User: The target is molybdopterin converting factor subunit 1, from an unclassified Acidocella.

Target sequence: MRANAMQVLYFAWLRERIGKSAEELELPPGITTPAGLIAWLRTRGPGYEAAFIEDAKIRCAIDQEFQPLDATLDGAKEIAFFPPMTGG

Starting nanobody, numbered sequentially along the chain: QVQLQESGGGLVQAGGSLRLSCAASGTIFSDYGWGWYRQAPGKQREWVAGITSSGRPVYADFVKGRFTISRDNAKNTVFLQMNSLKPEDTAVYYCNRQSPSGNYYSDPWGKGTQVTVSS

Predicted starting complex, target first:
Amino acid sequence: MRANAMQVLYFAWLRERIGKSAEELELPPGITTPAGLIAWLRTRGPGYEAAFIEDAKIRCAIDQEFQPLDATLDGAKEIAFFPPMTGG
Amino acid sequence: QVQLQESGGGLVQAGGSLRLSCAASGTIFSDYGWGWYRQAPGKQREWVAGITSSGRPVYADFVKGRFTISRDNAKNTVFLQMNSLKPEDTAVYYCNRQSPSGNYYSDPWGKGTQVTVSS
Repeated sequence: MRANAMQVLYFAWLRERIGKSAEELELPPGITTPAGLIAWLRTRGPGYEAAFIEDAKIRCAIDQEFQPLDATLDGAKEIAFFPPMTGG
Repeated sequence: QVQLQESGGGLVQAGGSLRLSCAASGTIFSDYGWGWYRQAPGKQREWVAGITSSGRPVYADFVKGRFTISRDNAKNTVFLQMNSLKPEDTAVYYCNRQSPSGNYYSDPWGKGTQVTVSS
């Protein structure tokens, strides 16, 4: 595993819009939060832009723990992005 | 082969402004997102700003409204308007094309353009 590499997982309609369920990603230095990563990912292509159109519609888990979008990515091996849970 | 040429850097006093340009050739410029990165001596190249193929700008947190990225598809050029410059912004600035997969840079880096901000 490369030192700066992280696994990024996409679920539900994010996966559908992006066209991938997962990827290994070398983060540009300076991206330290899920919100920063989302901002950068928007520029990867139209599917990413559509998936990440609004931060309010995105939830994340870092190393399988739910976290806010301003949490640190330092030391993380994996981040998952998914929609908010639908209320019962 | 994509070729990238950055320009517009220089020496300015703190609080000053510069406008950077990046001319791209060897690709269909309008199909891609583009980004600006910077590298100070002894540091890693870090992301500064990006712009989607549809023209939506995004910024690193440290920018805090001081920089504006834009693109002109007719000129195959991406721009970075830098205002309220600080000595911490001193670096060589590079552009690169976004790729839908792989590394955060998809093309050979250009020579960059030096920005030096004095106090």

Model: All structures and outcomes here are computational predictions, not measurements.

User: Up, down or flat: binding after Val58Gln and Gln98Trp?

Model: Sharply down, by prediction. In the starting nanobody, Val58 in CDR2 rests against target Ala39, while Gln98 in CDR3 lies against target Trp40, Thr43 and Arg44 and hydrogen-bonds to Thr43. The mutant has no reliable docking position, perhaps because the larger side chains crowd this helix. The starting sequence stays the working design.

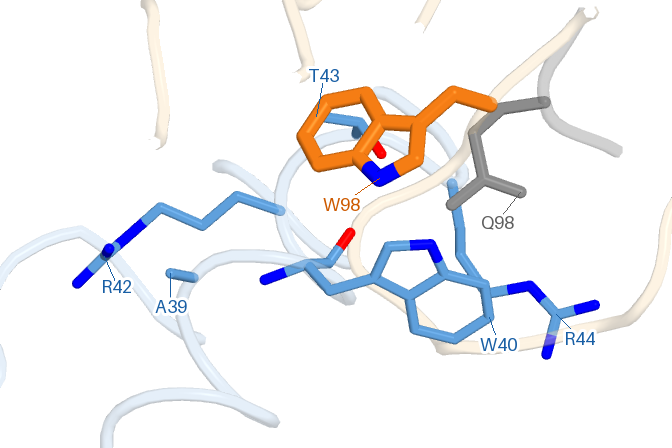
Gln98Trp laid onto the earlier pose near target Trp40, Thr43 and Arg44, with the old side chain gray, the new one orange and target residues blue. Here and below, any dashes link polar atoms that lie close in one sampled model; a bond that most other predictions lack is treated as absent in the text.

User: Would the Gly102Asp and Tyr104Asp mutant hurt the binder's grip?

Model: Yes, predicted binding weakens greatly. In CDR3, Gly102 makes a backbone hydrogen bond to target Arg44, and Tyr104 covers target Leu27, Pro28, Pro29 and Trp40. Neither aspartate keeps a lasting contact, and binder Gln98 no longer nestles against Arg44. A small, charged group seems a poor substitute for a ring on this nonpolar patch.

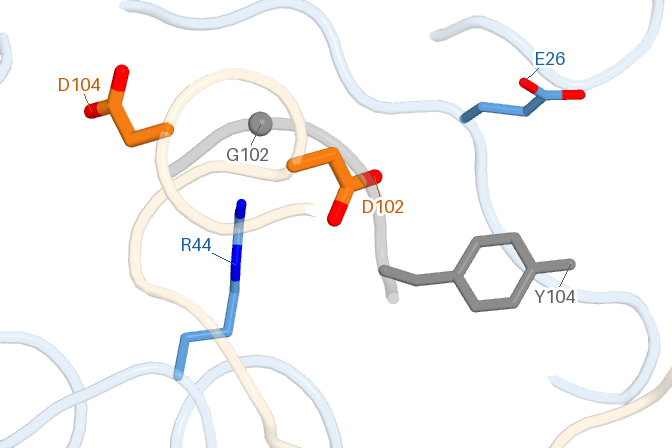
Gly102Asp and Tyr104Asp near target Glu26 and Arg44, with the old binder laid onto the new pose.

User: Should Ser99Phe with Pro100Ile be avoided?

Model: Yes, modelled binding drops steeply, and the pose becomes uncertain. Both original CDR3 residues hydrogen-bond through their backbone, Ser99 to target Arg44 and Pro100 to target Lys20 and Tyr48. Adding bulk and removing proline's constraint may distort the loop that positions those bonds.

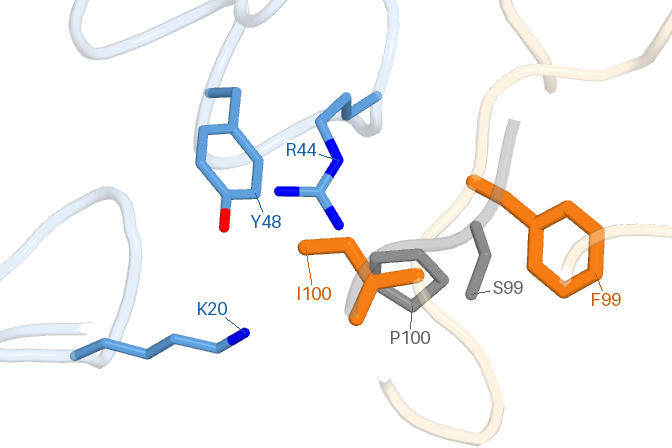
Ser99Phe and Pro100Ile with target Lys20, Arg44 and Tyr48.

User: Could Ser99Gly and Tyr104Glu weaken the interaction?

Model: Yes, they likely weaken it a great deal, and no dependable complex emerges. Glycine may loosen the backbone that bonds to target Arg44, while glutamate puts a charge where the tyrosine meets target Pro28 and Trp40.

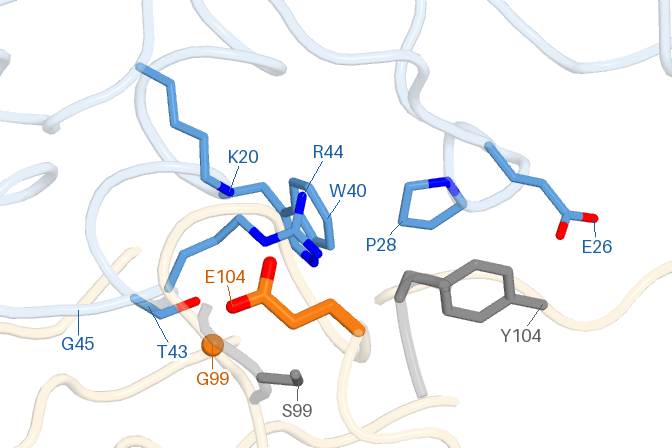
Ser99Gly and Tyr104Glu laid onto the earlier pose near target Pro28, Trp40 and Arg44.

User: Up, down or flat after Arg56His and Ser99Gly?

Model: Far down in the prediction. Arg56 in CDR2 lies against target Arg42 despite their like charges, and hydrogen-bonds to the backbone of target Ile53. Histidine would ease the repulsion but has less reach. With no trustworthy pose and Ser99 also changed, the cause stays open.

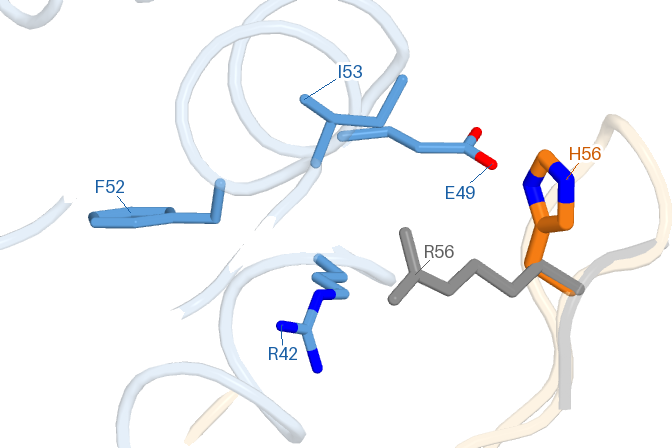
Arg56His laid onto the earlier pose near target Arg42, Glu49 and Ile53.

User: Would Ser101Pro with Tyr104Ser hurt the grip?

Model: Yes, it is expected to weaken binding. Ser101 in CDR3 has a backbone hydrogen bond to target Arg44. Proline instead bonds to target Lys20 and fits against Leu25, Arg44 and Tyr48, but Ser104 makes no lasting contact. Binder Trp47 and Pro100 lose backbone bonds to target Pro29 and Lys20, respectively, and binder Gln98 leaves target Trp40. These losses apparently outweigh the gains.

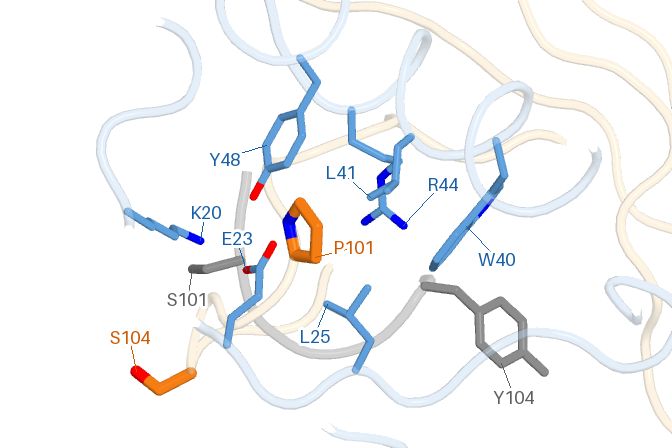
Ser101Pro and Tyr104Ser with target Lys20, Leu25, Trp40, Arg44 and Tyr48.

User: Should Thr52Gly and Pro100Phe be avoided?

Model: As a pair, yes: computed binding falls heavily, with no settled pose. Thr52 in CDR2 sits against target Arg42, Thr43 and Glu49 and hydrogen-bonds to Glu49. Glycine has no side chain for either job, and phenylalanine may also reshape CDR3.

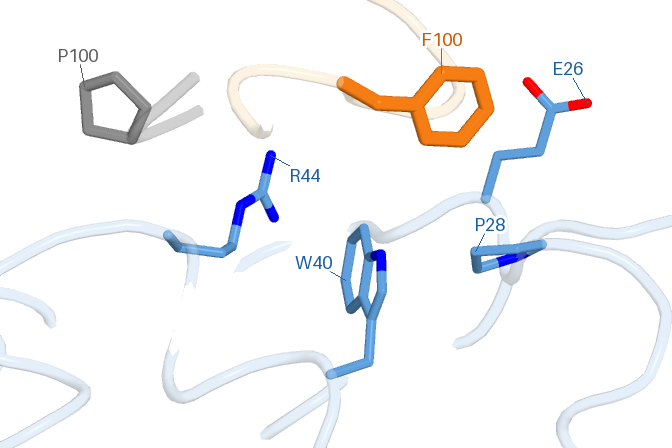
Pro100Phe laid onto the earlier pose near target Glu26, Pro28, Trp40 and Arg44.

User: Could Ser99Thr and Tyr104Asn weaken the interaction?

Model: Yes, a large loss is predicted. Thr99 preserves the backbone bond to target Arg44, but Asn104 only grazes target Leu25 and Glu26, leaving the patch around Pro28 and Trp40. That makes the missing ring the likelier cause.

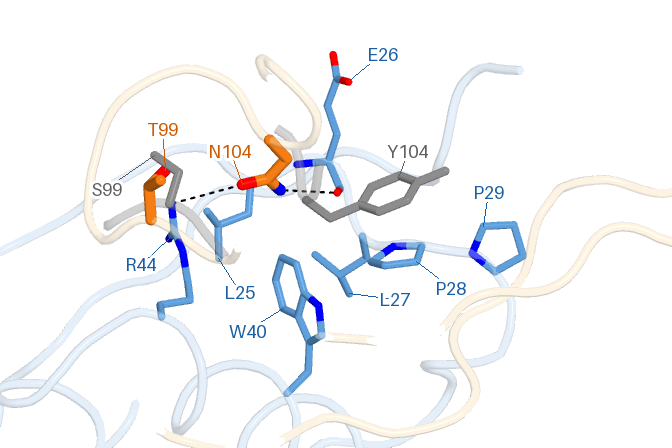
Ser99Thr and Tyr104Asn with target Leu25, Glu26, Pro28, Trp40 and Arg44.

User: Up, down or flat after Gly33His and Ile51Leu?

Model: Predicted binding is far down, and the nanobody cannot be placed reliably. Gly33 in CDR1 and Ile51 in CDR2 only brush target Thr43, so lost contacts explain little. There may be no room for histidine where glycine sits.

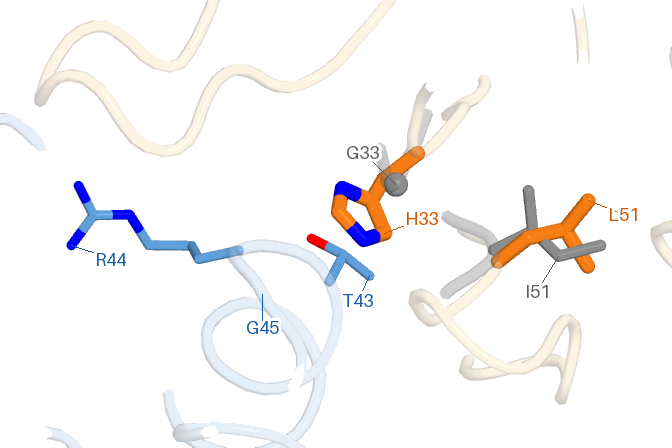
Gly33His and Ile51Leu with target Thr43, Arg44 and Gly45.

User: Would Ile28Thr with Val58Gly hurt the grip?

Model: No, it is predicted to improve it, and this mutant becomes the working design. Position 28 in CDR1 has no lasting target contact before or after, and Gly58 only skims target Ala39, where valine sits snugly. The gains lie in CDR3: Pro100 adds a backbone bond to target Arg44, and Tyr105 meets and hydrogen-bonds to target Glu26. A smaller residue 58 may let the nanobody settle differently, though neither mutation can be credited alone.

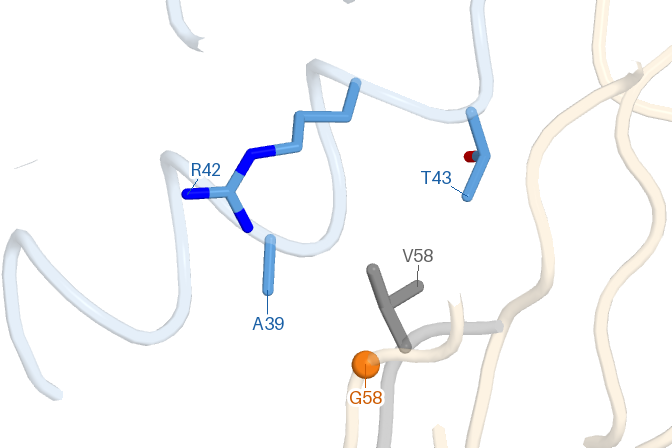
Val58Gly with target Ala39, Arg42 and Thr43.

User: Should Gly33Ala and Ser54Trp be avoided?

Model: Yes, expected binding falls far below the working design's, without a credible pose. Ser54 in CDR2 hydrogen-bonds to target Glu49, and bulky tryptophan is unlikely to reproduce that small hydroxyl's geometry. Alanine may also crowd the approach to target Thr43.

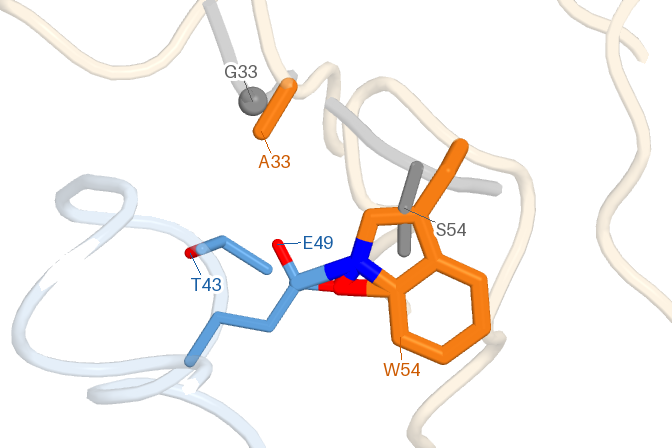
Gly33Ala and Ser54Trp with target Thr43 and Glu49.

User: Could Ile51Ser and Gln98His weaken the interaction?

Model: Unlikely; predicted binding stays similar, so the working design is unchanged. Ser51 brushes target Thr43 as isoleucine does. His98 keeps the contact and hydrogen bond with Thr43 but gives up target Trp40 and Arg44, and binder Tyr105 loses target Glu26. The retained polar bond may be what matters, though the contacts don't show why the losses cost so little.

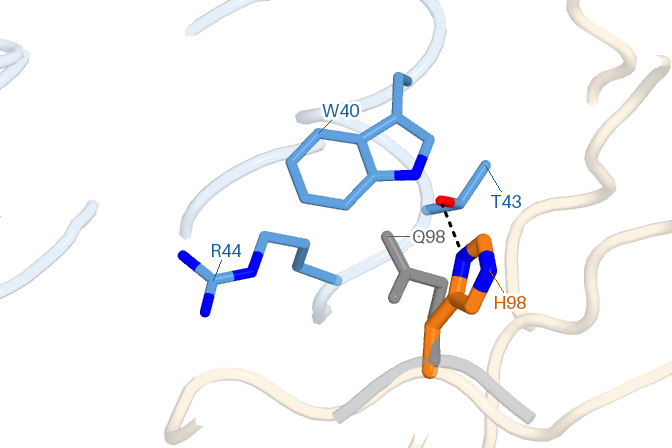
Gln98His with target Trp40, Thr43 and Arg44.

User: Up, down or flat after Gly58Asp and Ser99Tyr?

Model: Steeply down in the model, with the docking left uncertain. Aspartate brings a charge beside nonpolar target Ala39, and tyrosine adds bulk where the binder's backbone bonds to target Arg44. Either could be responsible.

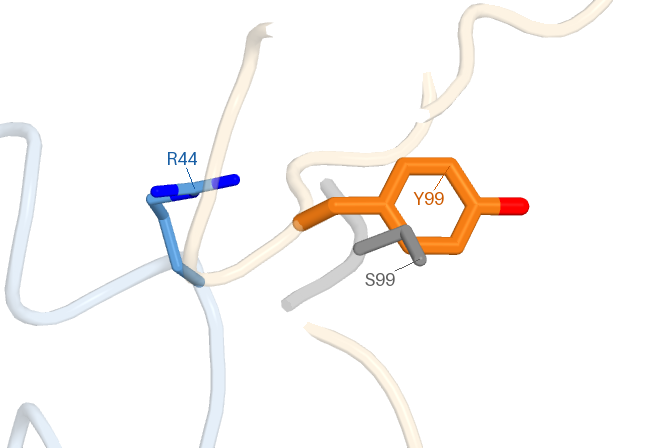
Ser99Tyr laid onto the earlier pose near target Arg44.

User: Would Gly33Asp with Pro100Asp hurt the grip?

Model: Yes, predicted binding weakens severely, and no convincing pose forms. Acidic residues might seem suited to nearby target Lys20 and Arg44, but Pro100 engages those through its backbone. Loop shape, and space by target Thr43 at binder position 33, may matter more than charge.

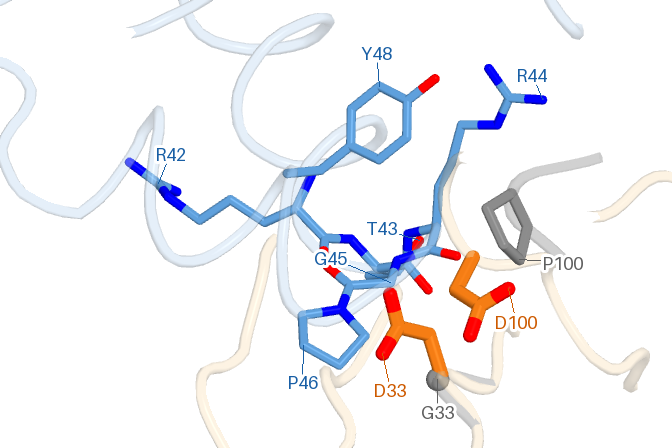
Gly33Asp and Pro100Asp laid onto the earlier pose near target Thr43, Arg44 and Tyr48.

User: Should Trp34Tyr and Ser106Asp be avoided?

Model: No, they boost predicted binding, and both join the working design. Neither position, 34 in CDR1 or 106 in CDR3, holds a lasting target contact before or after. Yet binder Asp107 gains a salt bridge and Gln98 a hydrogen bond, both with target Arg44, and binder Tyr104 now reaches target Glu26. Gln98 leaves target Trp40, and binder Pro100 and Gly102 give up backbone bonds to Arg44. The effect looks indirect, with CDR3 trading backbone bonds to that arginine for side-chain ones.

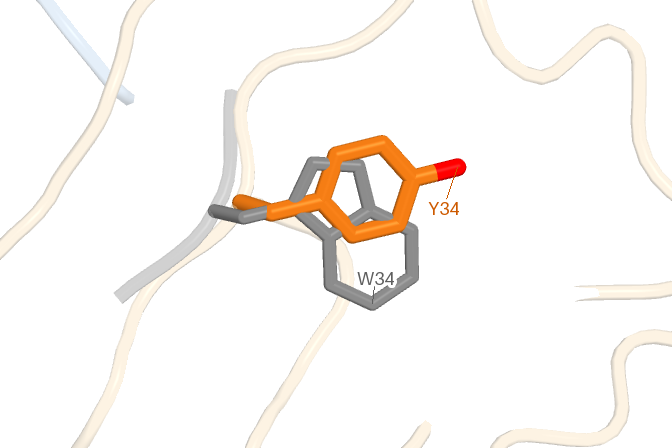
Trp34Tyr, with no target residue close enough to be drawn.

User: Could Pro100Val and Tyr104Pro weaken the interaction?

Model: Yes, they likely weaken it. Val100 keeps the backbone bond to target Lys20 and swaps the one to Tyr48 for one to Arg44's backbone. Pro104 still touches target Trp40 but misses Glu26 and Pro28, and binder Gln98 loses its bond to Arg44. Proline seems too compact to cover the tyrosine's patch.

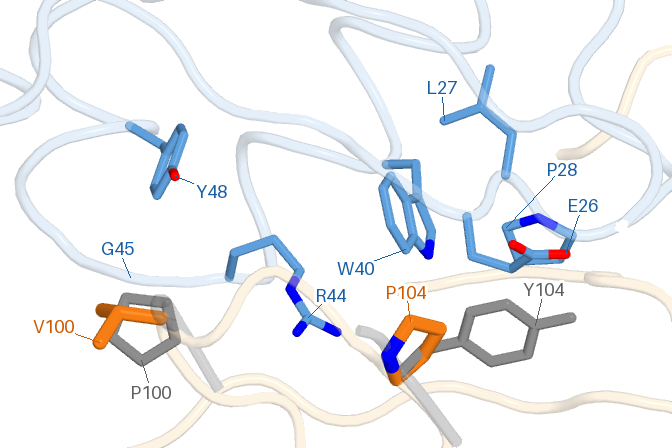
Pro100Val and Tyr104Pro with target Glu26, Pro28, Trp40, Arg44 and Tyr48.

User: Up, down or flat after Thr52Val and Tyr104Phe?

Model: Down, by prediction. Each mutation removes a hydroxyl. Phe104 keeps the contacts with target Glu26, Pro28 and Trp40. Val52 still fits against target Arg42, Thr43 and Glu49 but cannot hydrogen-bond to Glu49. That bond is the likelier explanation, although the mutations are not separated.

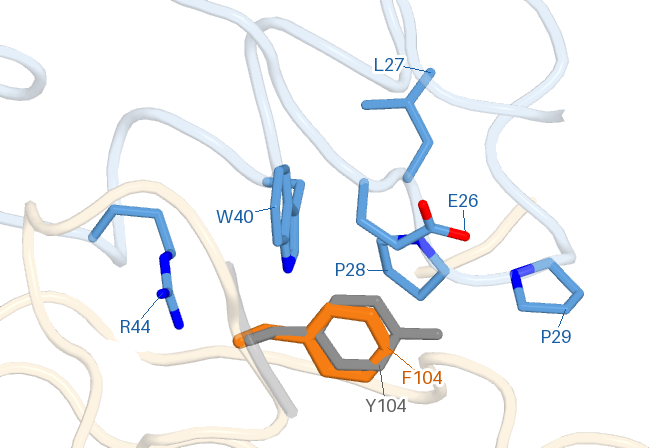
Tyr104Phe with target Glu26, Pro28 and Trp40.

User: Would Gly33Val with Ser54Pro hurt the grip?

Model: Yes, modelled binding weakens drastically, leaving no dependable pose. Proline lacks the hydroxyl that suits target Glu49 and may bend CDR2, while valine adds a branched side chain near target Thr43.

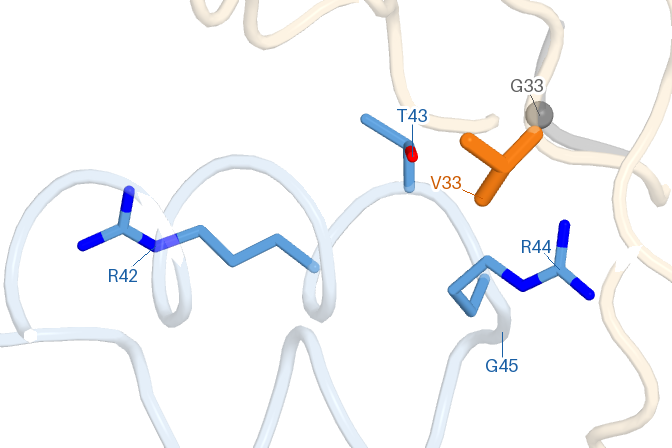
Gly33Val laid onto the earlier pose near target Arg42, Thr43 and Arg44.

User: Should Gly58Val and Asp106Ser be avoided?

Model: Yes, predicted binding drops when these starting residues return. Val58 regains its close fit with target Ala39, and Ser106, like the aspartate, has no lasting contact. However, binder Asp61 loses a hydrogen bond to target Thr32, and target Arg44 loses both its bond from binder Gln98 and its salt bridge with Asp107. This suggests that Gly58, Asp106 or both support contacts elsewhere.

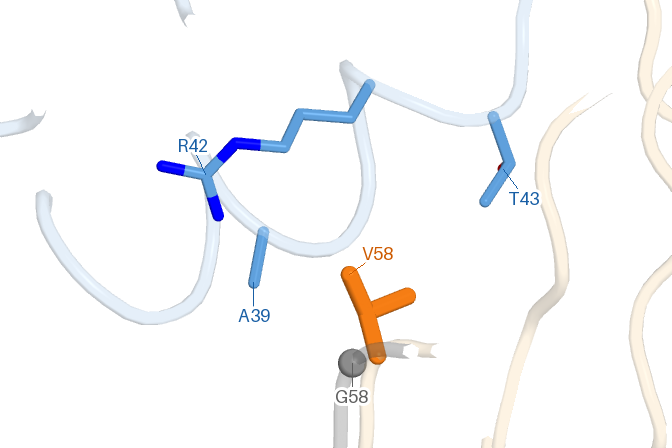
Gly58Val with target Ala39, Arg42 and Thr43.

User: Which design comes out best?

Model: The working design with Ile28Thr, Trp34Tyr, Val58Gly and Ser106Asp. It is predicted to bind better than the start, and its interface is modelled with confidence.

Final sequence: QVQLQESGGGLVQAGGSLRLSCAASGTTFSDYGYGWYRQAPGKQREWVAGITSSGRPGYADFVKGRFTISRDNAKNTVFLQMNSLKPEDTAVYYCNRQSPSGNYYDDPWGKGTQVTVSS

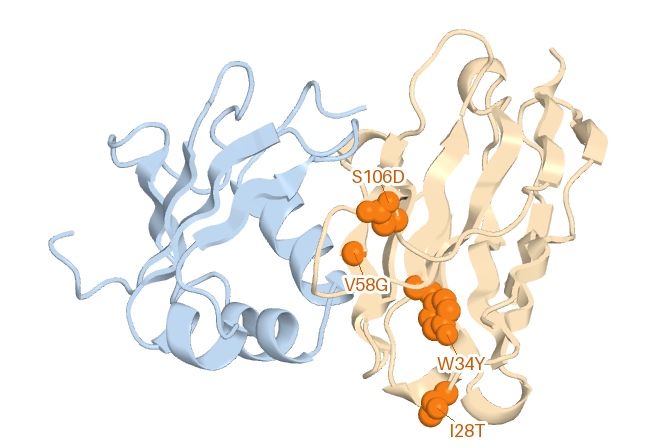
The whole final complex, with the target pale blue, the binder pale orange and side chains that differ from the start as orange spheres.

User: What does this target want from a binder?

Model: The predictions favor aromatic cover around target Pro28 and Trp40, supplied by binder Tyr104 and framework Tyr37 and Trp47, with framework Gln44 and Glu46 against target Pro29. Binder Tyr104 and Tyr105 also lean on target Glu26.

Along the target's helices, they favor polar partners: small hydroxyl side chains at binder 52 and 54 for Glu49, a hydrogen-bonding residue such as glutamine or histidine at 98 for Thr43, and Gln98 with acidic Asp107 for Arg44. Binder Ser99 and Pro100 contribute backbone bonds to target Arg44, Lys20 and Tyr48. Glycine at 58 and aspartate at 106 are favored too, apparently for indirect effects.

The predictions argue against replacing binder Gly33, Ser99 or Pro100, removing the hydroxyls at 52 and 54, or putting a small or charged residue at 104. Since every mutant changes two positions, these preferences are inferred from paired mutations.